The target is a molybdopterin-guanine dinucleotide biosynthesis protein B (MobB) domain-containing protein from Pseudomonadota: MRVYGVIGWKNAGKTSLMERLVAEITRRGFTVSTVKHVHHDVDLDQPGKDSHRHRAAGASEVVLASAHRFALMREHRGREPDLPEVLARMAPVDLILVEGYKRDAHAKIEVFRREAGHDLIQPGDALVRAVATDTALEPLPVPLLDLNNTAQIADFILAEVGLGAGLAL

The starting design is an 81-residue minibinder: DDDDDDGDDDDDERRRRFYLGLYRISMALMEIVARMIRKAAKKAAKAGGRRARRLQRLIRFLRAGVDFLQKLQNALLDAMQ

Backbone model:
């Protein structure tokens, strides 16, 4: 099981790229799962749903299970689980794509759009291995990838994690 | 609990916790190496000649360390499964 990150500032295009990468890598025959860090208290279900009612009443966990789908919502009564703990709970797949967690110590690409109005993260983070962008940038010590070329970015990530390319240690 | 072979679920959980601990150590080491690369790159940008070349060699060595730690992380994730 392999892990690779996608980071960037708000409105840089992370979520769009994540969606496109999942579709492309899955199309190539790999199993892919995702993890996203959310900074705010986010209700994952809506008021009035049975699951929301159970959580609001104080259930520590709520499970929704059907023939096609499984969802678990767990309330944390103290410490938020860190990324390693989240990864340990996930079912085996070929690749886990991590959206956010930009301060965690795993290899990642940065999504950059000048329109988002923030500076590049890459110069201050040696674990950013490439920058995917739609704008011209001065040369960097890492590859520049075309943000609109999903196949190119997928090729890069799969090579980085040793899937499909077969590079040895 | 470390006491029996009859507890297959307990053995799996103990194994997973052990490898999770090693995974966290590998992330801490990765963070240290990444900081060393950043500091060396900053020094190399200010340096000239022989010192700059020496710092670039250090950066290449440290990046090979990142590559090794990434492969170790992958193996540790597999071991948790």
């Amino acid at each position: 099981m392999r892990v690779y990150g996608v980071i960037g500032w708000k409105n840089a295009g992370k979520t769009s790229l994540m969606e496109r990468l999942v579709a492309e890598i899955t199309r190539r025959g790999f199993t892919v799962s995702t993890v996203k860090h959310v900074h705010h208290d986010v209700d994952l279900d809506q008021p009035g749903k049975d699951s929301h009612r159970h959580r609001a009443a104080g259930a520590s966990e709520v499970v929704l299970a059907s023939a096609h789908r499984f969802a678990l919502m767990r309330e944390h009564r103290g410490r938020e689980p860190d990324l390693p703990e989240v990864l340990a709970r996930m079912a085996p797949v070929d690749l886990i794509l991590v959206e956010g967690y930009k301060r965690d110590a795993h290899a990642k690409i940065e999504v950059f759009r000048r329109e988002a109005g923030h500076d590049l993260i890459q110069p201050g983070d040696a674990l950013v291995r490439a920058v995917a962008t739609d704008t011209a940038l001065e040369p960097l010590p890492v590859p520049l990838l075309d943000l609109n070329n999903t196949a190119q970015i997928a090729d890069f990530i799969l090579a980085e994690v040793g899937l499909g390319a077969g590079l040895a240690l | 609990d470390d006491d029996d072979d009859d507890g297959d679920d307990d053995d799996d959980e103990r194994r997973r916790r052990f490898y999770l601990g090693l995974y966290r150590i590998s992330m801490a080491l990765m963070e240290i190496v990444a900081r060393m690369i950043r500091k060396a790159a900053k020094k190399a940008a200010k340096a000239g000649g022989r010192r700059a070349r020496r710092l670039q060699r250090l950066i290449r060595f440290l990046r090979a360390g990142v590559d090794f730690l990434q492969k170790l992380q992958n193996a540790l994730l597999d071991a948790m499964q």

The site takes in the target's first residues, Met1 to Val3, a helix carrying Pro84, Glu85 and Leu87, and loops bearing Ala105, Ala126, Leu127 and Arg129. It mixes nonpolar surface with charged side chains and exposed backbone, and the binder lays two helices across it. Every structure and binding outcome here is a computer prediction, with nothing measured in a lab.

## Step 1: E31R+R63N

Does E31R+R63N make this a better binder? Yes, it is predicted to. In the binder's first helix, Glu31 only grazes the target's Ala105, whereas Arg31 rests against it, and a positive charge may suit the target's neighbouring Asp104. In the second helix, Asn63 gives up a faint contact with target Ala126, and binder Gln70 loses its hydrogen bond to the backbone of target Glu160. Neither substitution can take sole credit, and both enter the running best.

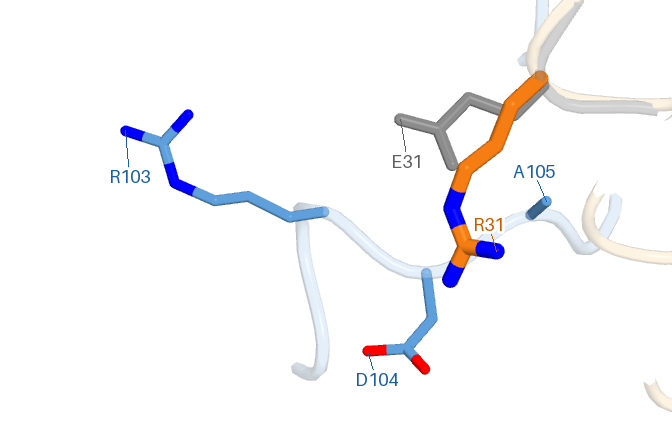
E31R, with the old side chain in gray, the new one in orange and the target's Arg103, Asp104 and Ala105 in blue. Each close-up shows one of several predicted models, with close polar atoms joined by dashes; only those that persist from model to model count as bonds in the text.

## Step 2: I37F+D78I

Would I37F+D78I make the binder better? Probably not; its predicted binding looks far worse. Binder Phe37 meets the target's Ala126 as isoleucine did. Binder Ile78 still touches target Met1, but its hydrocarbon side chain cannot make aspartate's hydrogen bond to the backbone there. That loss or the bulkier ring may be responsible, and new hydrogen bonds elsewhere do not compensate.

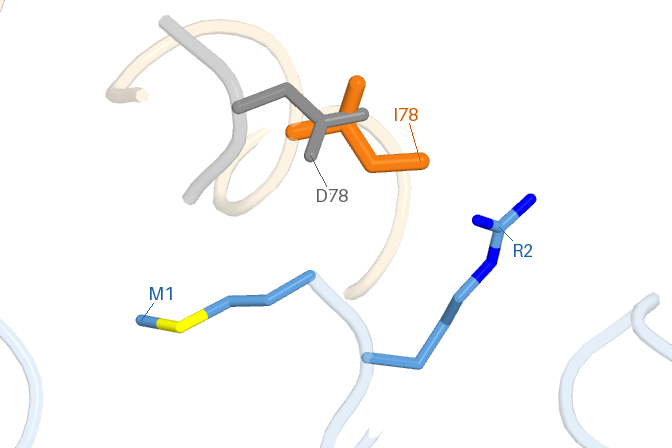
D78I beside the target's Met1 and Arg2.

## Step 3: V66I+Q73R

Does V66I+Q73R loosen the binder's hold on the target? Yes, the predicted hold is greatly reduced. In the running best, the second helix sets Val66 against target Leu127, while its Gln73 hydrogen-bonds to the backbone of target Ala105. The variant cannot be placed reliably on the target, so there are no new contacts to interpret. One possibility is that a long, charged arginine fits poorly where glutamine sat.

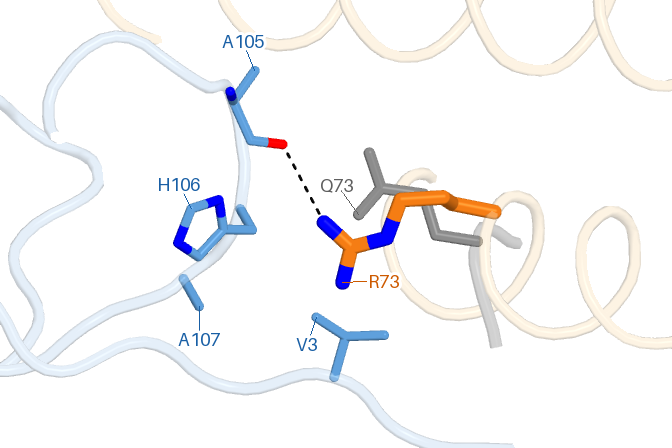
Q73R with the target's Val3, Ala105, His106 and Ala107.

## Step 4: Q81W

Would the binder bind better or worse after Q81W? Worse, according to the prediction. Gln81, the binder's last residue, lies against the target's Pro92, while tryptophan settles on target Ala88 instead. The large ring seems a poor exchange for a flexible, polar side chain at the end of the chain.

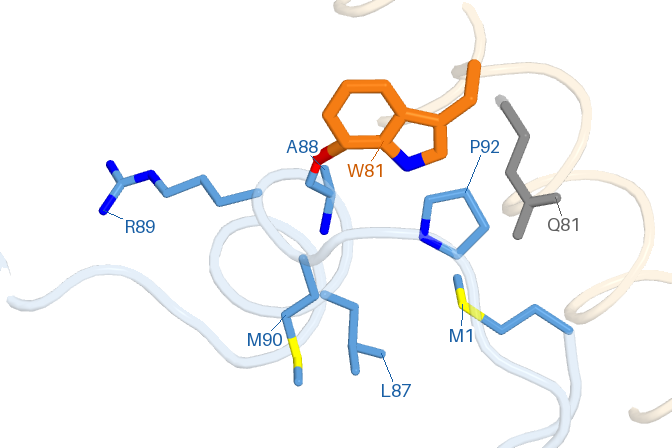
Q81W near the target's Met1, Ala88 and Pro92.

## Step 5: A34V+Q73L

Does A34V+Q73L impair binding? Yes, predicted binding is severely impaired, and no trustworthy arrangement of the complex emerges. Binder Ala34 normally sits against target Leu127, where a branched valine would need more room. Leucine at binder position 73 has no side-chain amide to bond with the backbone of target Ala105. Either change could explain the result.

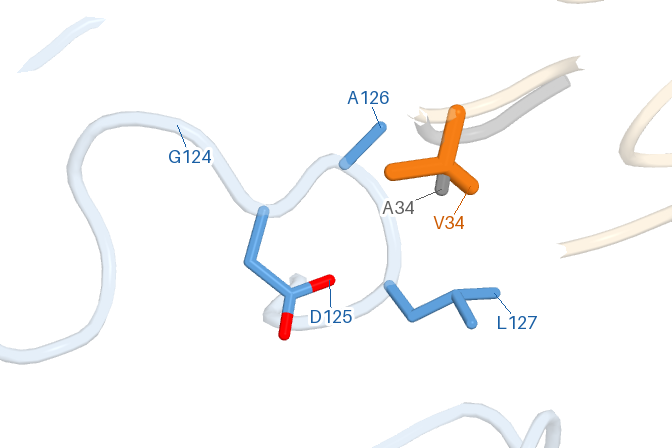
A34V by the target's loop from Gly124 to Leu127.

## Step 6: R38T+V66I

Does R38T+V66I make this a better binder? Yes, the computed binding improves. Binder Thr38 lies against target Gly124, as arginine did, and binder Ile66 keeps valine's contact with target Leu127. The unchanged partners leave the gain unexplained, though isoleucine may fill the space more snugly. Both substitutions join the running best. Since Ile66 is acceptable here, Q73R becomes the likelier cause of the drop in step 3.

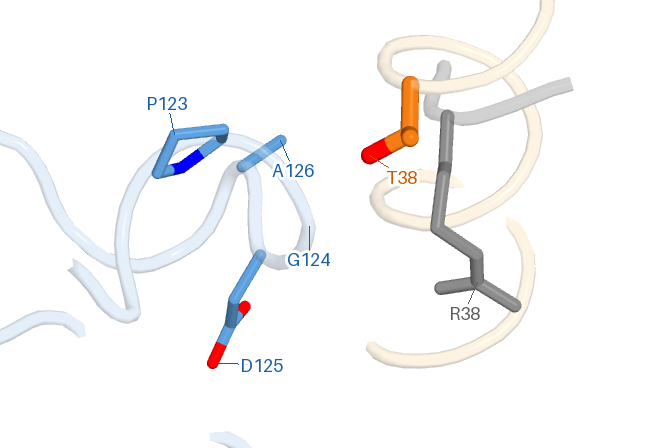
R38T alongside the target's Pro123, Gly124, Asp125 and Ala126.

## Step 7: R31Y+I37E

Would R31Y+I37E improve the binder? Probably not; it looks worse in the prediction. Binder Tyr31 only brushes target Ala105, on which arginine rested. Binder Glu37 still meets target Ala126, but brings a charge to a nonpolar contact, close in sequence to the target's acidic Asp125. Either could outweigh the hydrogen bond that binder Thr38 gains to the backbone of target Ala126.

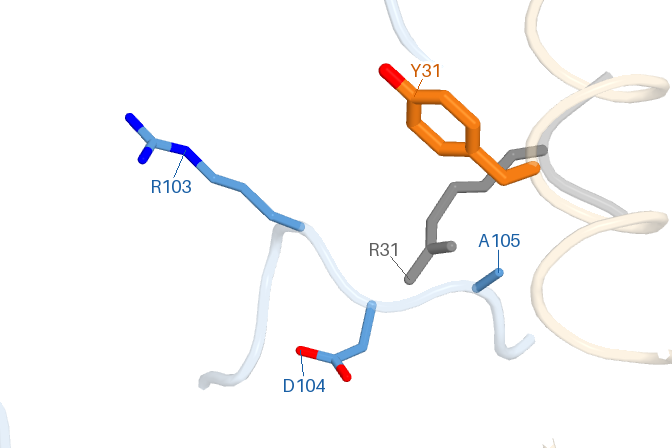
R31Y with the target's Arg103, Asp104 and Ala105.

## Step 8: M30L+A34V

Does M30L+A34V weaken the binder's grip? Yes, the modelled grip is much weaker. Binder Met30 spans the target's Ala105 and Leu127, but the shorter, branched leucine reaches only Ala105. Binder Val34 stays on target Leu127, while binder Thr38 comes away from target Gly124. Despite contacts gained along the second helix, the first may no longer sit properly against this loop.

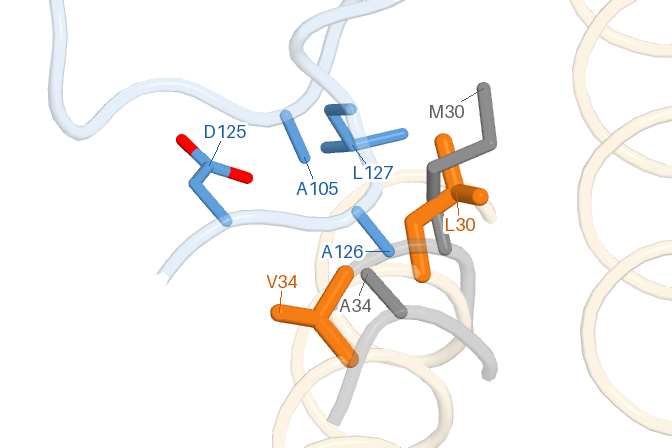
M30L+A34V facing the target's Ala105, Ala126 and Leu127.

## Step 9: Q81F

Is binding better or worse after Q81F? Worse, the prediction suggests. The binder's new phenylalanine keeps glutamine's contact with target Pro92 and adds the target's Met1, Ala88 and Met90, while binder Asp78 gains a salt bridge with target Arg2. These richer contacts do not explain the decline, but the result agrees with that of tryptophan at the same position.

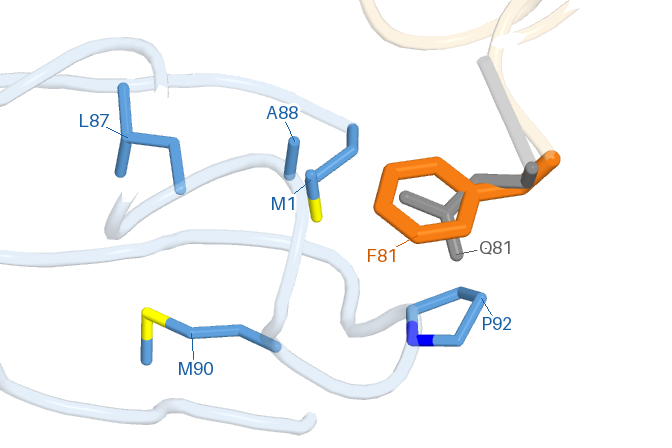
Q81F among the target's Met1, Leu87, Ala88, Met90 and Pro92.

## Step 10: M27N+Q70E

Does M27N+Q70E impair binding to the target? Yes, binding is expected to suffer. Binder Met27 stretches across the target's Pro84, Asp104 and Ala105, whereas the short, polar asparagine retains only Ala105. Binder Met30 also loses target Leu127. Glu70 turns a loosely engaged binder position into a salt bridge with target Arg129, but the lost packing plausibly matters more.

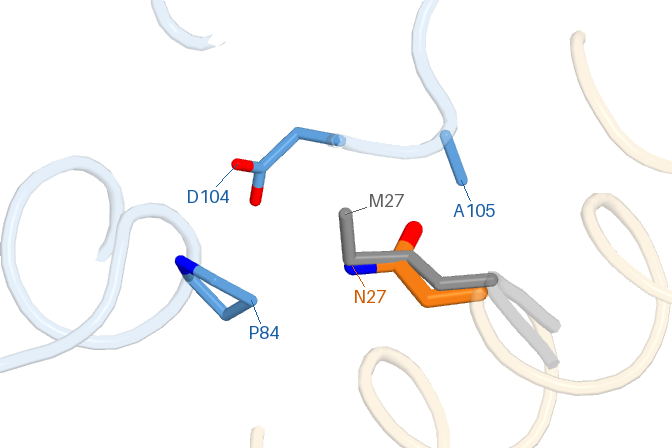
M27N next to the target's Pro84, Asp104 and Ala105.

## Step 11: D1N

Does D1N make for a better binder? No, it is predicted to be about the same. Neither aspartate nor asparagine at the binder's first position makes lasting contact with the target, so removing this charge probably matters little to the interface. The running best keeps Asp1.

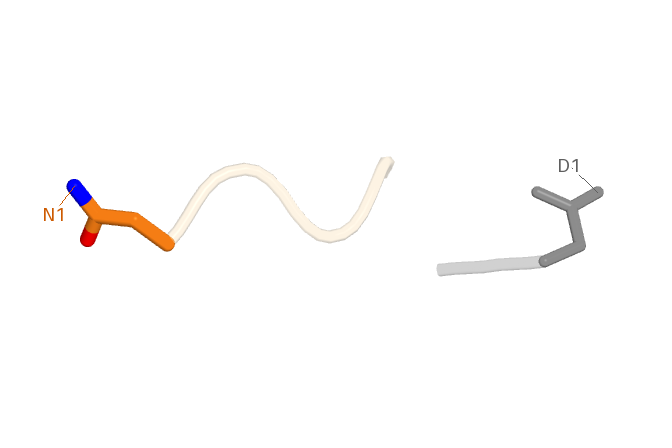
D1N, with the old binder laid onto the new pose and no target residue close enough to draw.

## Step 12: L20N+Q70Y

Would L20N+Q70Y make the binder better? Probably not; the computed result is far worse. Binder Leu20 covers the target's Pro84 and Glu85. Asparagine stays on that proline and hydrogen-bonds to its backbone, but lets go of the glutamate. Binder Tyr70 presses on target Ala107, which glutamine only skimmed. The cost could come from lost nonpolar cover, from fitting in a large ring, or from both.

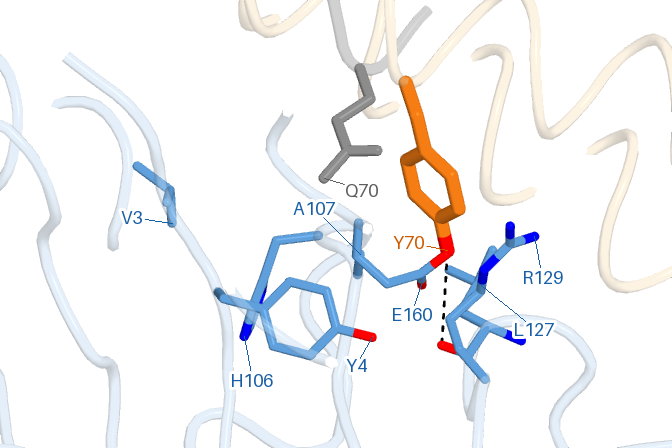
Q70Y amid the target's Tyr4, Ala107, Arg129 and Glu160.

## Step 13: R16K+R31K

Does R16K+R31K reduce how well the binder holds on? No, the predicted hold is essentially unaffected. Binder position 16 loses only a glancing contact with target Ala88. Binder Lys31 stays against target Ala105 and adds a hydrogen bond to the backbone of target Arg103. Both substitutions preserve a long, positive side chain, which may be why they are tolerated. The arginines remain in the running best.

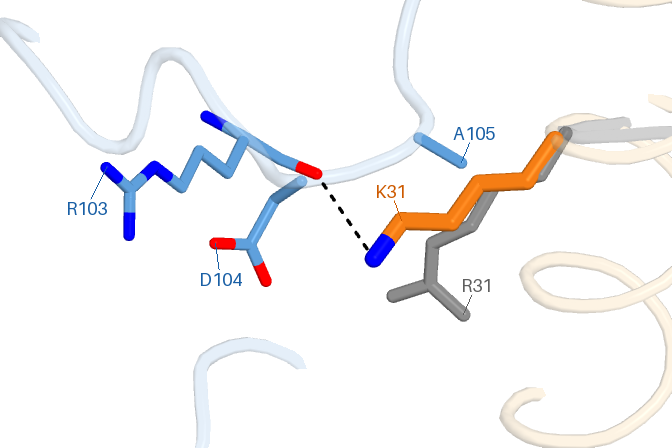
R31K beside the target's Arg103, Asp104 and Ala105.

## Step 14: L77F+Q81V

Would the binder do better or worse with L77F+Q81V? Worse, as modelled. Near the end of the binder's second helix, Phe77 touches the target's Met1 and Leu87 just as leucine did, so the extra bulk finds no new partner. Binder Val81 loses the contact with target Pro92, perhaps because it is too short. Their separate effects are unknown.

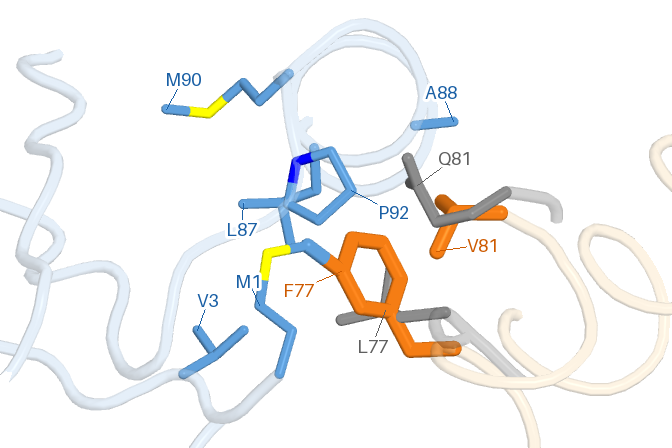
L77F+Q81V with the target's Met1, Leu87 and Pro92.

## Step 15: M27K+Q73L

Does M27K+Q73L harm binding? Yes, predicted binding falls sharply. Binder Lys27 keeps methionine's contacts with the target's Pro84 and Ala105 and forms a salt bridge with its Asp104. Binder Leu73, however, loses the backbone hydrogen bond to target Ala105 and hardly reaches that residue. Lysine may contribute, but steps 3 and 5 also pair a large drop with the removal of Gln73, suggesting that its bond matters.

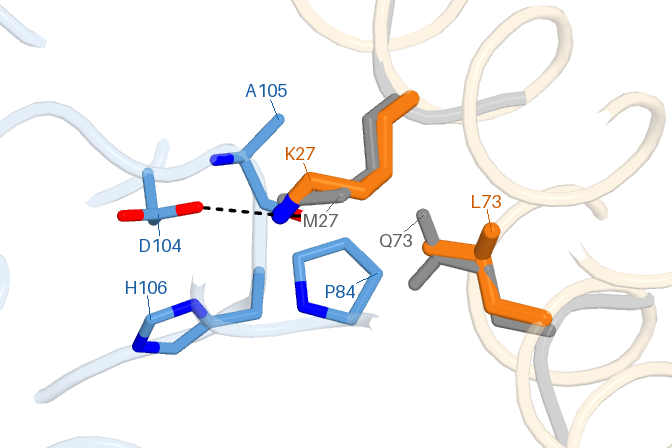
M27K+Q73L near the target's Pro84, Asp104, Ala105 and His106.

## Step 16: Q70S

Does Q70S make this a better binder? No, the prediction hardly changes. Binder Gln70 makes only light contact with the target's Val3, Tyr4, Ala107, Glu160 and Val161, and serine just grazes Ala107. Although binder Met30 picks up target His106, the simplest reading is that glutamine contributes little here. The substitution is not carried forward.

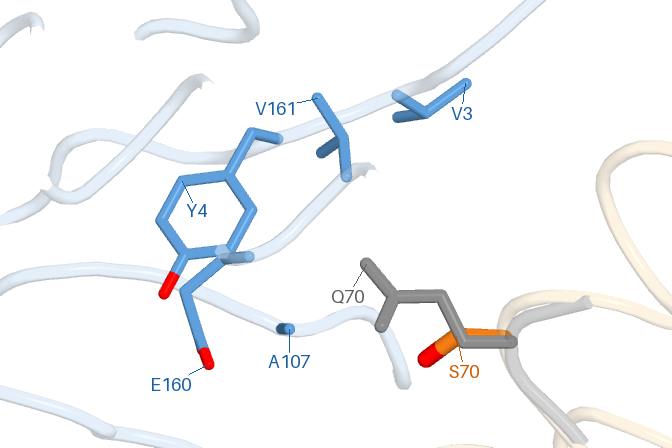
Q70S with the target's Val3, Tyr4, Ala107, Glu160 and Val161.

## Step 17: N74W

Would N74W make the binder better? Probably, yes: predicted binding improves. In the binder's second helix, Asn74 rests only on the target's Arg2. Tryptophan keeps that contact and extends to the target's Val3 and Val161, and its broad ring likely covers nonpolar surface that asparagine could not. This substitution is made alone, so it earns the credit, and it joins the running best.

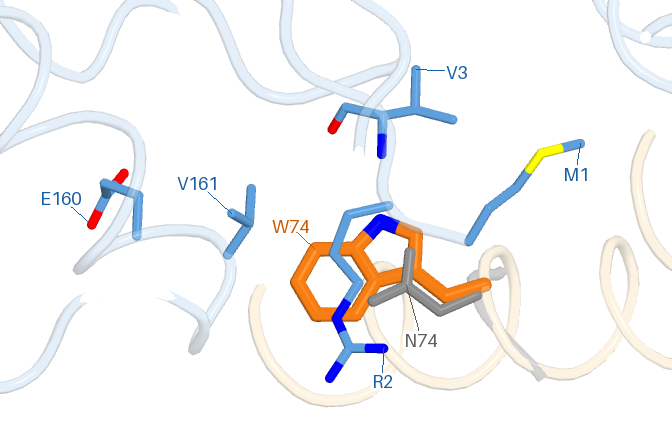
N74W by the target's Arg2, Val3 and Val161.

## Step 18: A34L+D78I

Does A34L+D78I loosen the binder's hold? Yes, the expected hold is far weaker, and the binder's placement becomes too uncertain to read contacts from. Leucine may crowd the spot where binder Ala34 meets target Leu127, and isoleucine cannot reproduce the hydrogen bond from binder Asp78 to the backbone of target Met1. Both ideas fit earlier steps, though neither is tested alone.

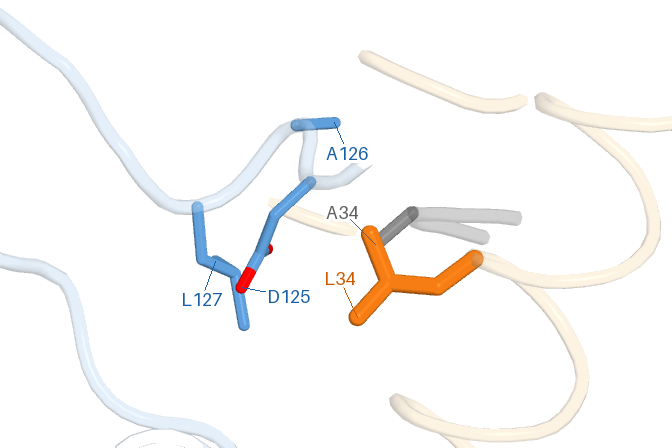
A34L beside the target's Asp125, Ala126 and Leu127.

## What this target wants

The best design overall carries E31R+R38T+R63N+V66I+N74W, has a confidently modelled interface and is predicted to bind far better than the start: DDDDDDGDDDDDERRRRFYLGLYRISMALMRIVARMITKAAKKAAKAGGRRARRLQRLIRFLNAGIDFLQKLQWALLDAMQ

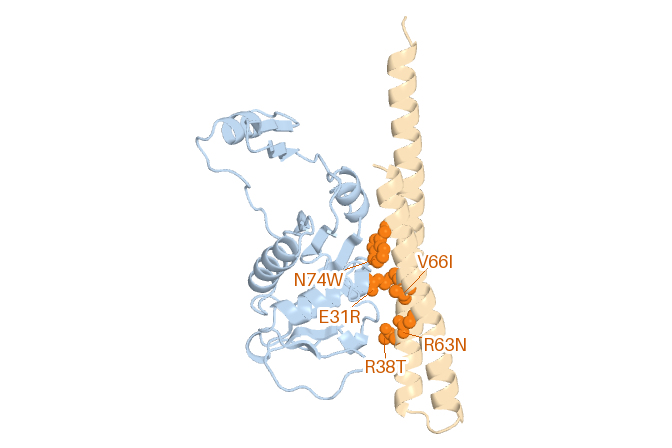
The whole final complex, with the target in pale blue, the binder in pale orange and the side chains that differ from the start as orange spheres.

Along the binder's first helix, the predictions favor a nonpolar face. Leu20 and Tyr23 cover target Pro84, the flexible Met27 and Met30 reach across the target's Ala105 and its surroundings, and Ala34 and Ile37 meet the target's Leu127 and Ala126. Positive side chains border this face: binder Arg24 pairs with the target's Asp82 and Glu85, and binder Arg31 ends up hydrogen-bonded to the backbone of the target's Arg103 and Asp104. Lysine serves about as well at position 31.

On the second helix, they favor Ile66 against target Leu127, Leu77 against target Leu87, and a large aromatic Trp74 over the target's Val3 and Val161. Polar partners complete the interface, with binder Gln73 and Asp78 bonding to the target's backbone at Ala105 and Met1, and binder Asp67 pairing with target Arg129. Binder positions 1, 16 and 70 tolerate the mild substitutions D1N, R16K and Q70S.

The predictions argue against aromatic rings at binder position 81. With less certainty, because the evidence comes from paired substitutions, they also discourage enlarging the binder's Ala34, replacing its Gln73 or Asp78, and giving up the packing of its Leu20, Met27 or Met30. An added salt bridge or a wider spread of contacts does not by itself mean better predicted binding.